# Mutating a minibinder against the iron-binding protein IscA

The starting design is an 84-residue minibinder with a pair of strands set among helices, and its model settles into no reliable position on the target. That target is IscA, an iron-binding protein of Fe-S cluster assembly from Bacillales. All structures and binding effects described here are computed, not measured.

Target sequence: MKISAEGKNYLDQILADSEVKTLRFFGVQGCCGMHLSVAIDPVQETDTVQTIEGINVAIDASIAPQLTDVKIHAEEEQGEIGLVLIGYTPTSC

Starting design: NEIKFLKENKDILKEFSKLGKRFPAEPSPSGKLRLYLIYPSERAKELVEKYKDPKYERIYELQLKNAYSRKFRLAVRKIIKELQ

A model of the two together, with the target as the first chain:
């Protein structure tokens, strides 16, 4: 997993005021299987943790196979910045 | 006015934002897979239950109700930024 310069800049901004400093990727059971969810939340016991560009990233085992080659990017759309996951194929329902 | 209520209780908003933030992994209006910062985190429920204060509950509910509103998200972010 990689983080672009834009992704790092955005994540640095939103983590600066947070007591929780971990970007967590986890699965939520949906109607068509496991759906990716992302949060700034504490690490859980089953997570695999790594530090990428100074960002602590936690990945729950249930979703980890879907995130192998994902790049965390950020871009602005209609005046609002959001994260963009490059290389992620979402589960369709 | 929902935004006025949030401005009057910006210390509570700051408490919620410190506990963590959520990014649902859903398509954006542009059709790209985007994750927008929305408040509150699921952990903000802990504060609602801990304090049992109508202001905490109301702010939690407003953030859930308006989580996918771009206008609301930007307004909340502006309020929190003013505390810095």
């Amino acid at each position: 997993m990689k983080i672009s310069a834009e992704g790092k800049n955005y994540l640095d901004q939103i983590l600066a005021d947070s007591e929780v400093k971990t970007l967590r990727f986890f699965g939520v059971q949906g109607c068509c299987g496991m759906h990716l969810s992302v949060a700034i939340d504490p690490v859980q016991e089953t997570d695999t943790v790594q530090t990428i560009e100074g960002i602590n990233v936690a990945i729950d085992a249930s979703i980890a196979p879907q995130l192998t080659d994902v790049k965390i990017h950020a871009e602005e759309e209609q005046g609002e910045i959001g994260l963009v996951l490059i290389g992620y194929t979402p589960t369709s329902c | 006015n929902e935004i006025k209520f949030l401005k009057e209780n910006k210390d509570i908003l700051k408490e919620f934002s410190k506990l963590g933030k959520r990014f649902p992994a859903e398509p954006s209006p542009s059709g790209k897979l985007r994750l927008y910062l929305i408040y509150p985190s699921e952990r903000a429920k802990e504060l609602v239950e801990k304090y049992k204060d109508p202001k905490y509950e109301r702010i939690y509910e407003l953030q859930l109700k308006n989580a996918y509103s771009r206008k609301f998200r930007l307004a909340v972010r502006k309020i929190i930024k003013e505390l810095q």

Each round mutates the best binder so far, called the reference, and is compared with it.

## Round 1: L33Y and Y36T

L33Y and Y36T together are predicted to destabilize the complex. The binder's second strand gains an aromatic ring at one position and loses one at another. Neither design docks reliably, so contacts cannot explain the result, and the starting design remains the reference.

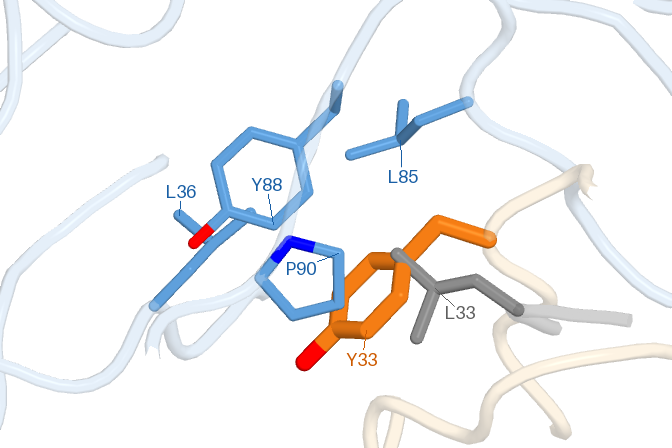
L33Y is shown near target Leu36, Leu85, Tyr88 and Pro90, with the old side chain gray, the new one orange and target residues blue. Throughout, dashed lines are the polar contacts of just the one model drawn; the text counts only contacts that most of the models share.

## Round 2: K21R and R34Y

Combining K21R with R34Y is expected to reduce affinity. One mutation keeps a positive charge on the binder's first strand, while the other removes one from the second. Placement stays uncertain, and both are discarded.

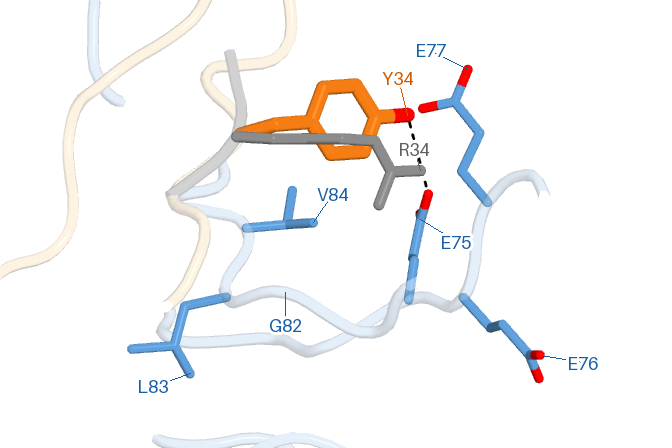
R34Y is drawn with target Glu75, Glu77 and Val84.

## Round 3: E42P

E42P is predicted to destabilize the complex. Proline removes a negative charge and restricts the backbone of a binder loop, but there is no dependable binding geometry in which to interpret this. The reference is unchanged.

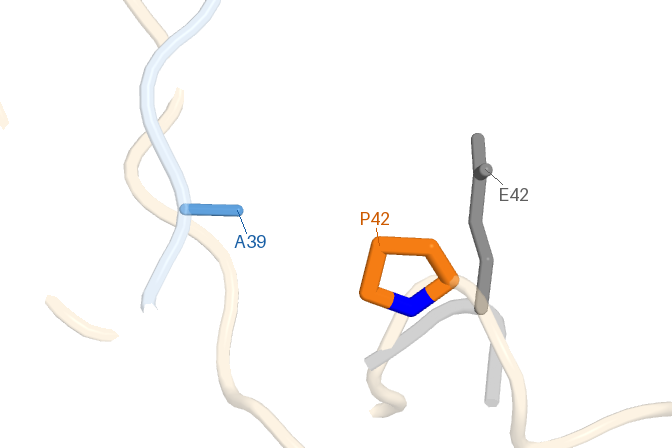
E42P appears beside target Ala39.

## Round 4: A25L and R34Y

With A25L and R34Y, affinity is expected to fall. Leucine adds bulk to the binder's first strand, and tyrosine replaces a charge on the second. R34Y is common to this round and round 2, but it is not tested alone and the binder is still unplaced. Neither mutation is kept.

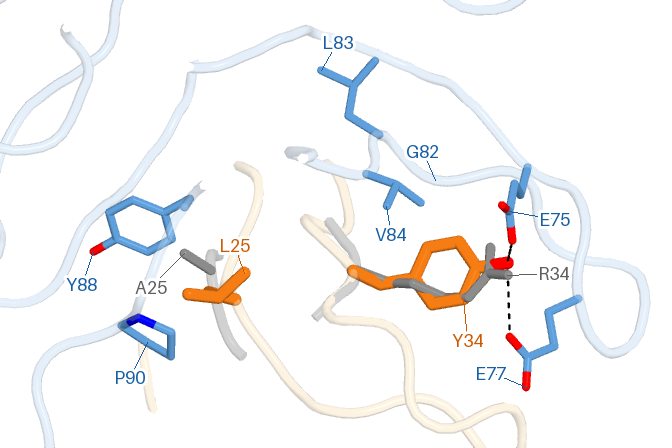
R34Y and A25L are shown with target Glu75, Glu77, Val84, Tyr88 and Pro90.

## Round 5: F23Y and R43M

F23Y paired with R43M is predicted to destabilize the complex. The pair adds a hydroxyl to the binder's first strand and removes a charge from its second helix. Docking remains too uncertain to suggest a cause, and the pair is dropped.

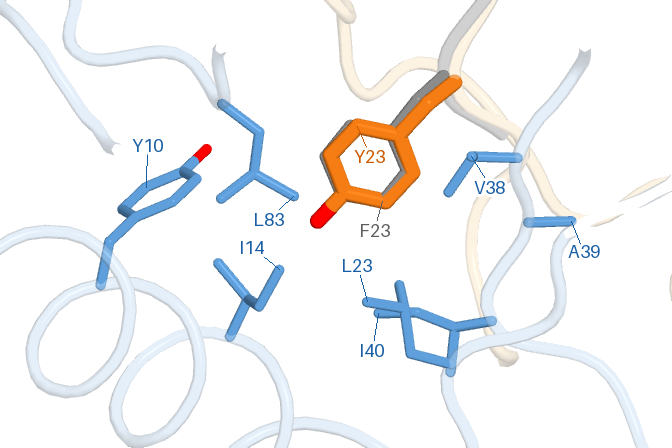
F23Y is drawn among target Tyr10, Ile14, Val38, Ile40 and Leu83.

## Round 6: E26R

E26R is expected to enhance affinity and gives a new reference, which now adopts a defined position on IscA. Arg26, on the binder's first strand, has no persistent contact with the target. Because IscA is rich in acidic residues, the charge reversal may help at a distance, though the contacts do not show this.

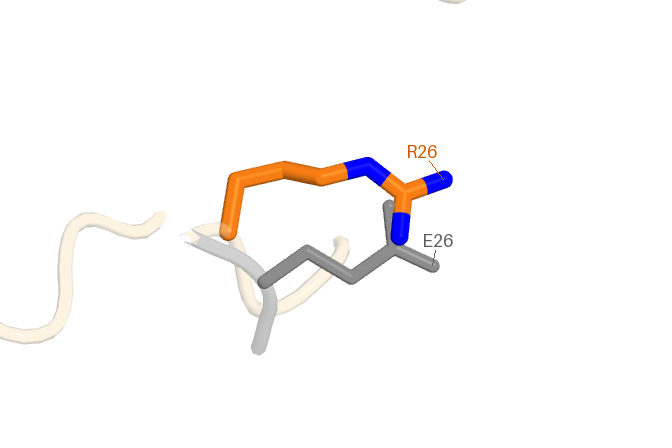
E26R is shown with no target residue close enough to draw.

## Round 7: L19M and R73K

Together, L19M and R73K are predicted to destabilize the complex severely. In the reference, Leu19 of the binder's first helix only grazes target Glu19, while Arg73 of its fourth helix forms a salt bridge with target Glu80. The variant loses its defined placement and is rejected. Lysine may hold Glu80 less well than arginine's broad guanidinium group, but the two mutations cannot be separated.

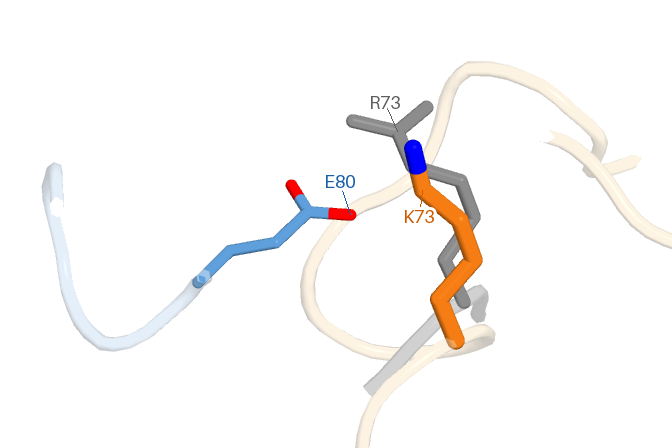
R73K is shown near target Glu80, with the variant superimposed on the earlier design's pose.

## Round 8: L35F and R77I

L35F with R77I is predicted to stabilize the complex, and both enter the reference. Binder Leu35 lies against Val38, Leu83 and Leu85 on the target's strands. Phe35 keeps these contacts and the backbone hydrogen bond to Leu83, and also reaches target Leu36. Binder Arg77 only brushes target Ile81, and Ile77 has no lasting contact.

Elsewhere, binder Phe23 gains packing on target Tyr10 and Ala39, and binder Ser28 hydrogen-bonds to target Glu77, while binder Leu33 loses its backbone bond to target Leu85. Better filling of the hydrophobic patch is a plausible cause, although L35F is not isolated.

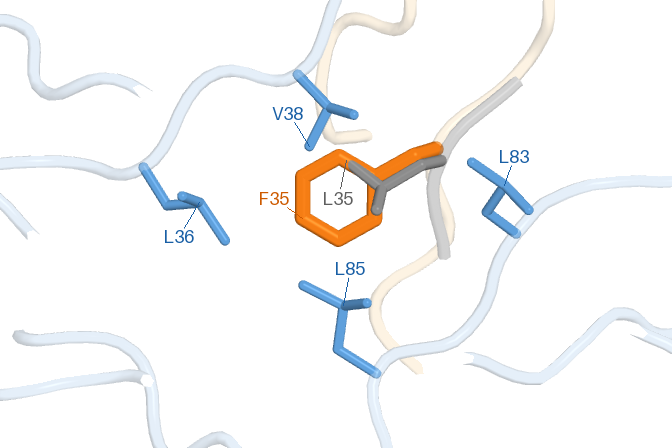
L35F is drawn against target Leu36, Val38, Leu83 and Leu85.

## Round 9: P24V and I77R

Affinity is expected to rise with P24V and I77R, and both are retained. The restored binder Arg77 now packs against target Glu80 and forms a salt bridge with it. Neither proline nor valine at binder position 24 steadily contacts IscA, although valine generally suits a strand better. Binder Lys21 gains a salt bridge with target Asp17 and a hydrogen bond to the backbone of target Ile14, while some other contacts lapse. Either mutation could contribute.

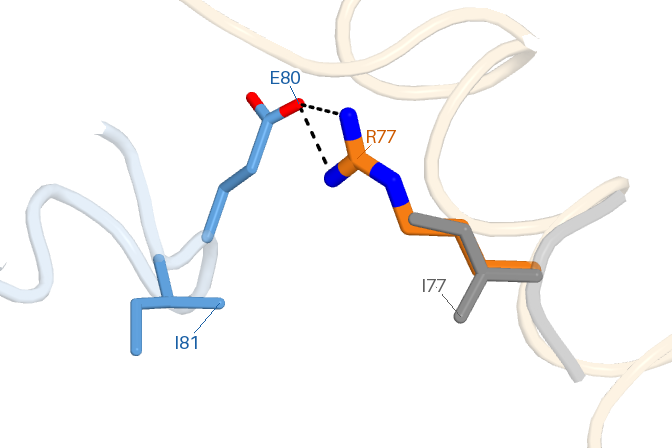
I77R appears with target Glu80 and Ile81.

## Round 10: E42P and Y51K

E42P combined with Y51K is predicted to stabilize the complex, so the reference takes both. Binder Glu42 sits at the fringe of target Asp41, a like charge. Pro42 instead packs on target Ala39 and Asp41, and binder Arg43 gains a salt bridge with Asp41. Position 51, in the binder's second helix, has no steady contact before or after.

Relief of repulsion may help, but E42P alone is unfavorable in round 3. The difference could come from Y51K or from the mutations acquired in between.

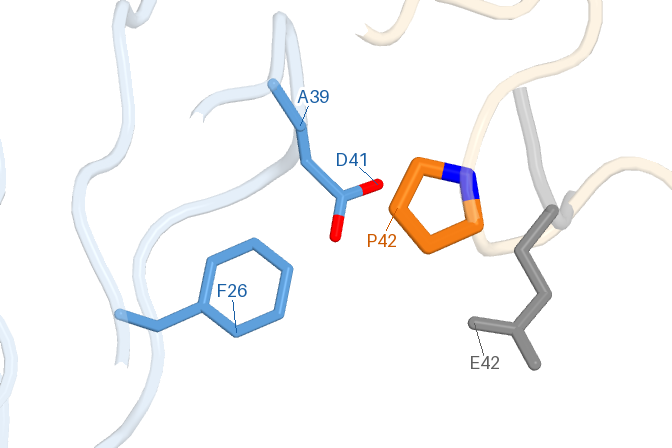
E42P is shown with target Phe26, Ala39 and Asp41.

## Round 11: L74Y

L74Y is expected to reduce affinity sharply and is rejected. Leu74, in the binder's fourth helix, packs against target Glu80, whereas tyrosine only skims Gly79 and Glu80. Binder Arg70 also loses its hydrogen bond to the backbone of target Glu77. The larger ring probably fits poorly where this helix meets the target.

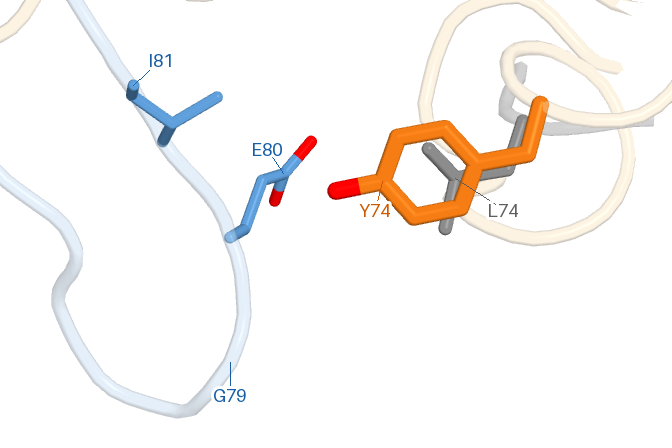
L74Y is drawn near target Gly79, Glu80 and Ile81, with the old binder superimposed on the new pose.

## Round 12: L19K and S28G

A large destabilization of the complex is predicted for L19K with S28G, and neither is kept. Both binder positions have only marginal contacts before and after, 19 near target Val20 and 28 near target Glu77. The losses lie elsewhere: binder Lys32 gives up its salt bridge with target Glu75, and binder Arg34 stops packing on Glu75 and Glu77. Glycine may loosen the neighboring strands, though L19K could also be responsible.

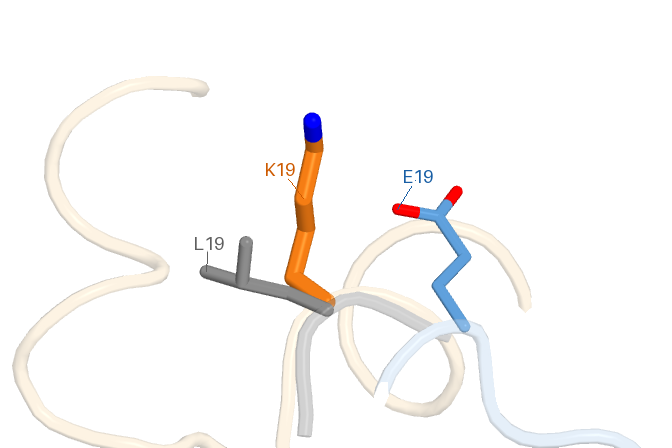
L19K appears beside target Glu19.

## Round 13: R70K and R77K

R70K and R77K leave predicted affinity essentially unchanged, and the reference stands. Both binder arginines form salt bridges with target Glu80, and neither lysine does. Lys70 still packs on target Gln78 and Glu80 and hydrogen-bonds to the Gln78 backbone, while Lys77 only grazes target Ile81. The retained positive charge and the unmutated binder Arg73 may explain this tolerance.

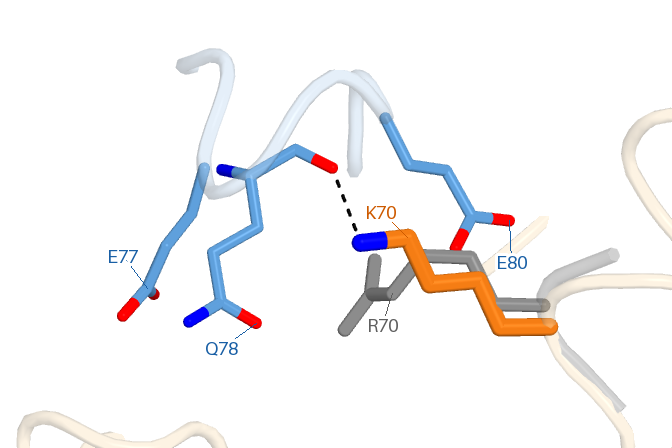
R70K is shown with target Glu77, Gln78 and Glu80.

## Round 14: L19Y and R34H

L19Y and R34H are expected to enhance affinity, and both join the reference. Binder Tyr19, like the leucine before it, is peripheral. Binder Arg34 forms salt bridges with target Glu75 and Glu77 and packs on them and Val84. His34 trades the bridges for a hydrogen bond to Glu75, keeps the packing and extends it to target Gly82.

In the adjoining binder loop, Pro29 now rests on target Gln78 and Ser30 hydrogen-bonds to target Glu77, while binder Arg70 releases both. The compact imidazole may let this loop settle closer, but a contribution from Tyr19 is not excluded.

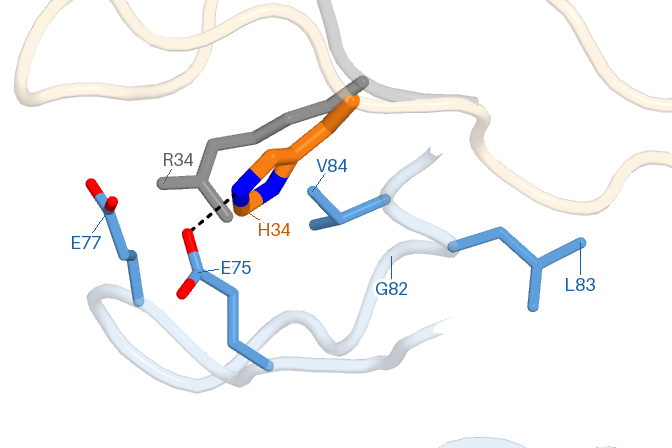
R34H is drawn with target Glu75, Glu77, Gly82 and Val84.

## Round 15: L37N

L37N is predicted to destabilize the complex strongly and is discarded. Leu37, on the binder's second strand, packs against Ile14 of a target helix. Asparagine replaces this with a hydrogen bond to target Tyr10, and binder His34 loses contact with target Gly82. The new bond apparently cannot repay the loss of nonpolar packing.

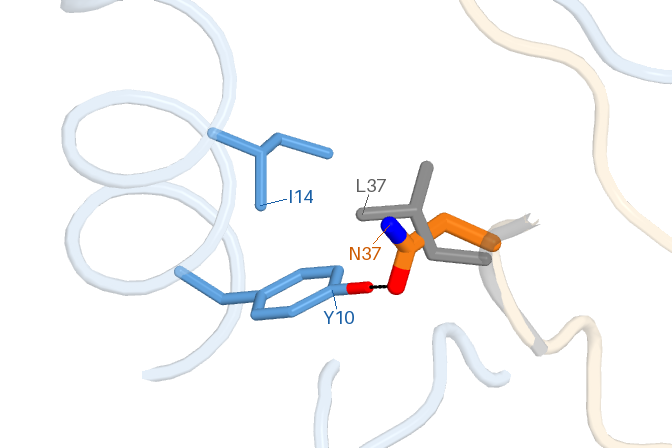
L37N is shown next to target Tyr10 and Ile14.

## Round 16: R70K and R73E

R70K with R73E is expected to reduce affinity greatly, so the reference is retained. Both binder arginines form salt bridges with target Glu80, and neither replacement keeps a stable contact. Binder Lys18, Lys21 and Leu33 also lose contacts, suggesting a wider shift. Since R70K is tolerated in round 13, albeit with a different partner and background, placing a negative charge near Glu80 is the likelier cause.

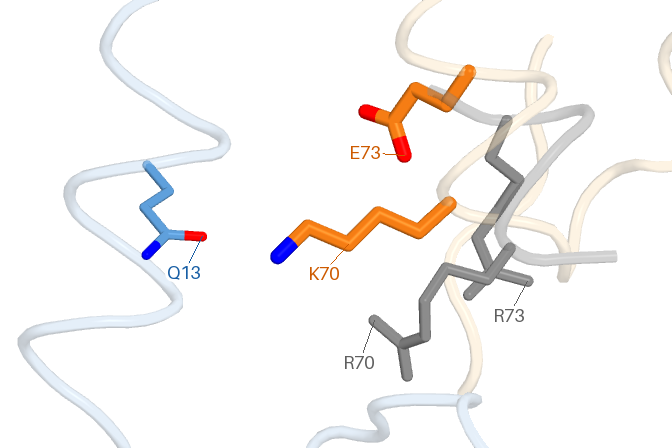
R70K and R73E are drawn with target Gln13, with the old binder superimposed on the new pose.

## Round 17: R22L and Y36H

The pair R22L and Y36H is predicted to destabilize the complex and is not adopted. Binder Arg22 packs on target Ala39, which leucine only brushes. Binder Tyr36 covers target Glu80, Ile81 and Gly82, whereas histidine packs only on Glu80 and hydrogen-bonds to the Ile81 backbone. Reduced packing at either position could account for the result.

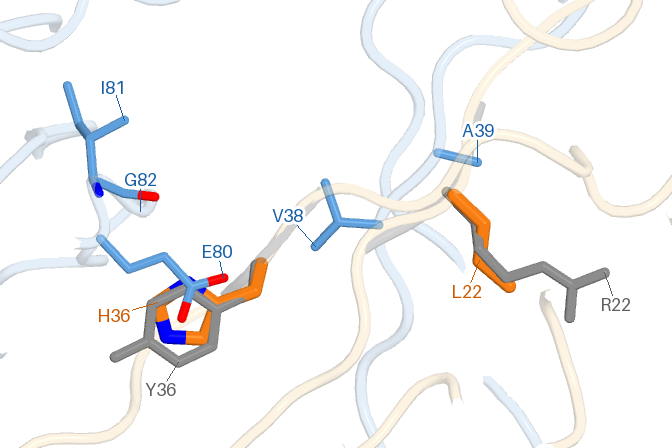
Y36H and R22L appear with target Val38, Ala39, Glu80, Ile81 and Gly82.

## The resulting design

The best design is the reference from round 14, carrying L19Y, P24V, E26R, R34H, L35F, E42P and Y51K. It has a confidently modelled interface and is expected to bind far better than the starting design.

Final sequence: NEIKFLKENKDILKEFSKYGKRFVARPSPSGKLHFYLIYPSPRAKELVEKKKDPKYERIYELQLKNAYSRKFRLAVRKIIKELQ

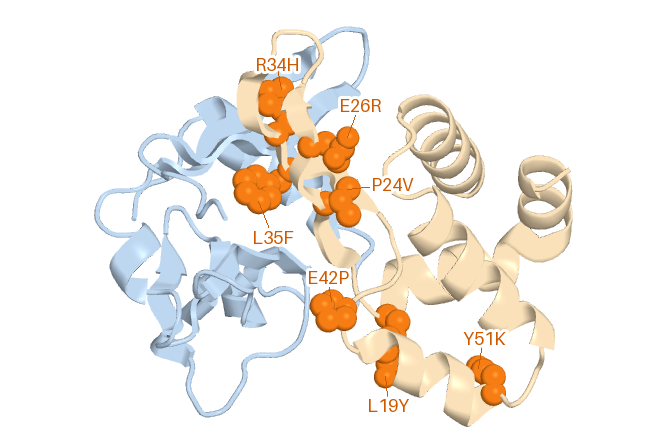
The final complex is shown with the target pale blue, the binder pale orange and side chains that differ from the start as orange spheres.

## What IscA wants from a binder

The predictions favor two binder strands that hydrogen-bond to the target backbone, Lys21 and Phe23 to target Ile40 and Val38, and Phe35 to target Leu83. Large nonpolar side chains at binder positions 23, 35 and 37 cover target Ile14, Leu36, Val38, Ile40, Leu83 and Leu85. Binder Leu33 extends the packing to target Tyr88 and Pro90, and binder Tyr36 covers the target from Glu80 to Gly82.

Around this core, the models favor basic or hydrogen-bonding partners for the target's acidic residues. Binder Lys21 meets Asp17, Arg43 meets Asp41, Lys32 and His34 meet Glu75, and Ser28 and Ser30 meet Glu77. Binder Arg70, Arg73 and Arg77 surround target Glu80 alongside Leu74, with lysine tolerated at 70 and 77 together. Arginine is also preferred to glutamate at binder position 26, without direct contact.

The clearest things to avoid, by these predictions, are polar asparagine at binder position 37 and bulky tyrosine at 74. Replacing binder Arg73, Ser28, Arg22 or Tyr36 also looks risky, although that evidence comes only from paired mutations.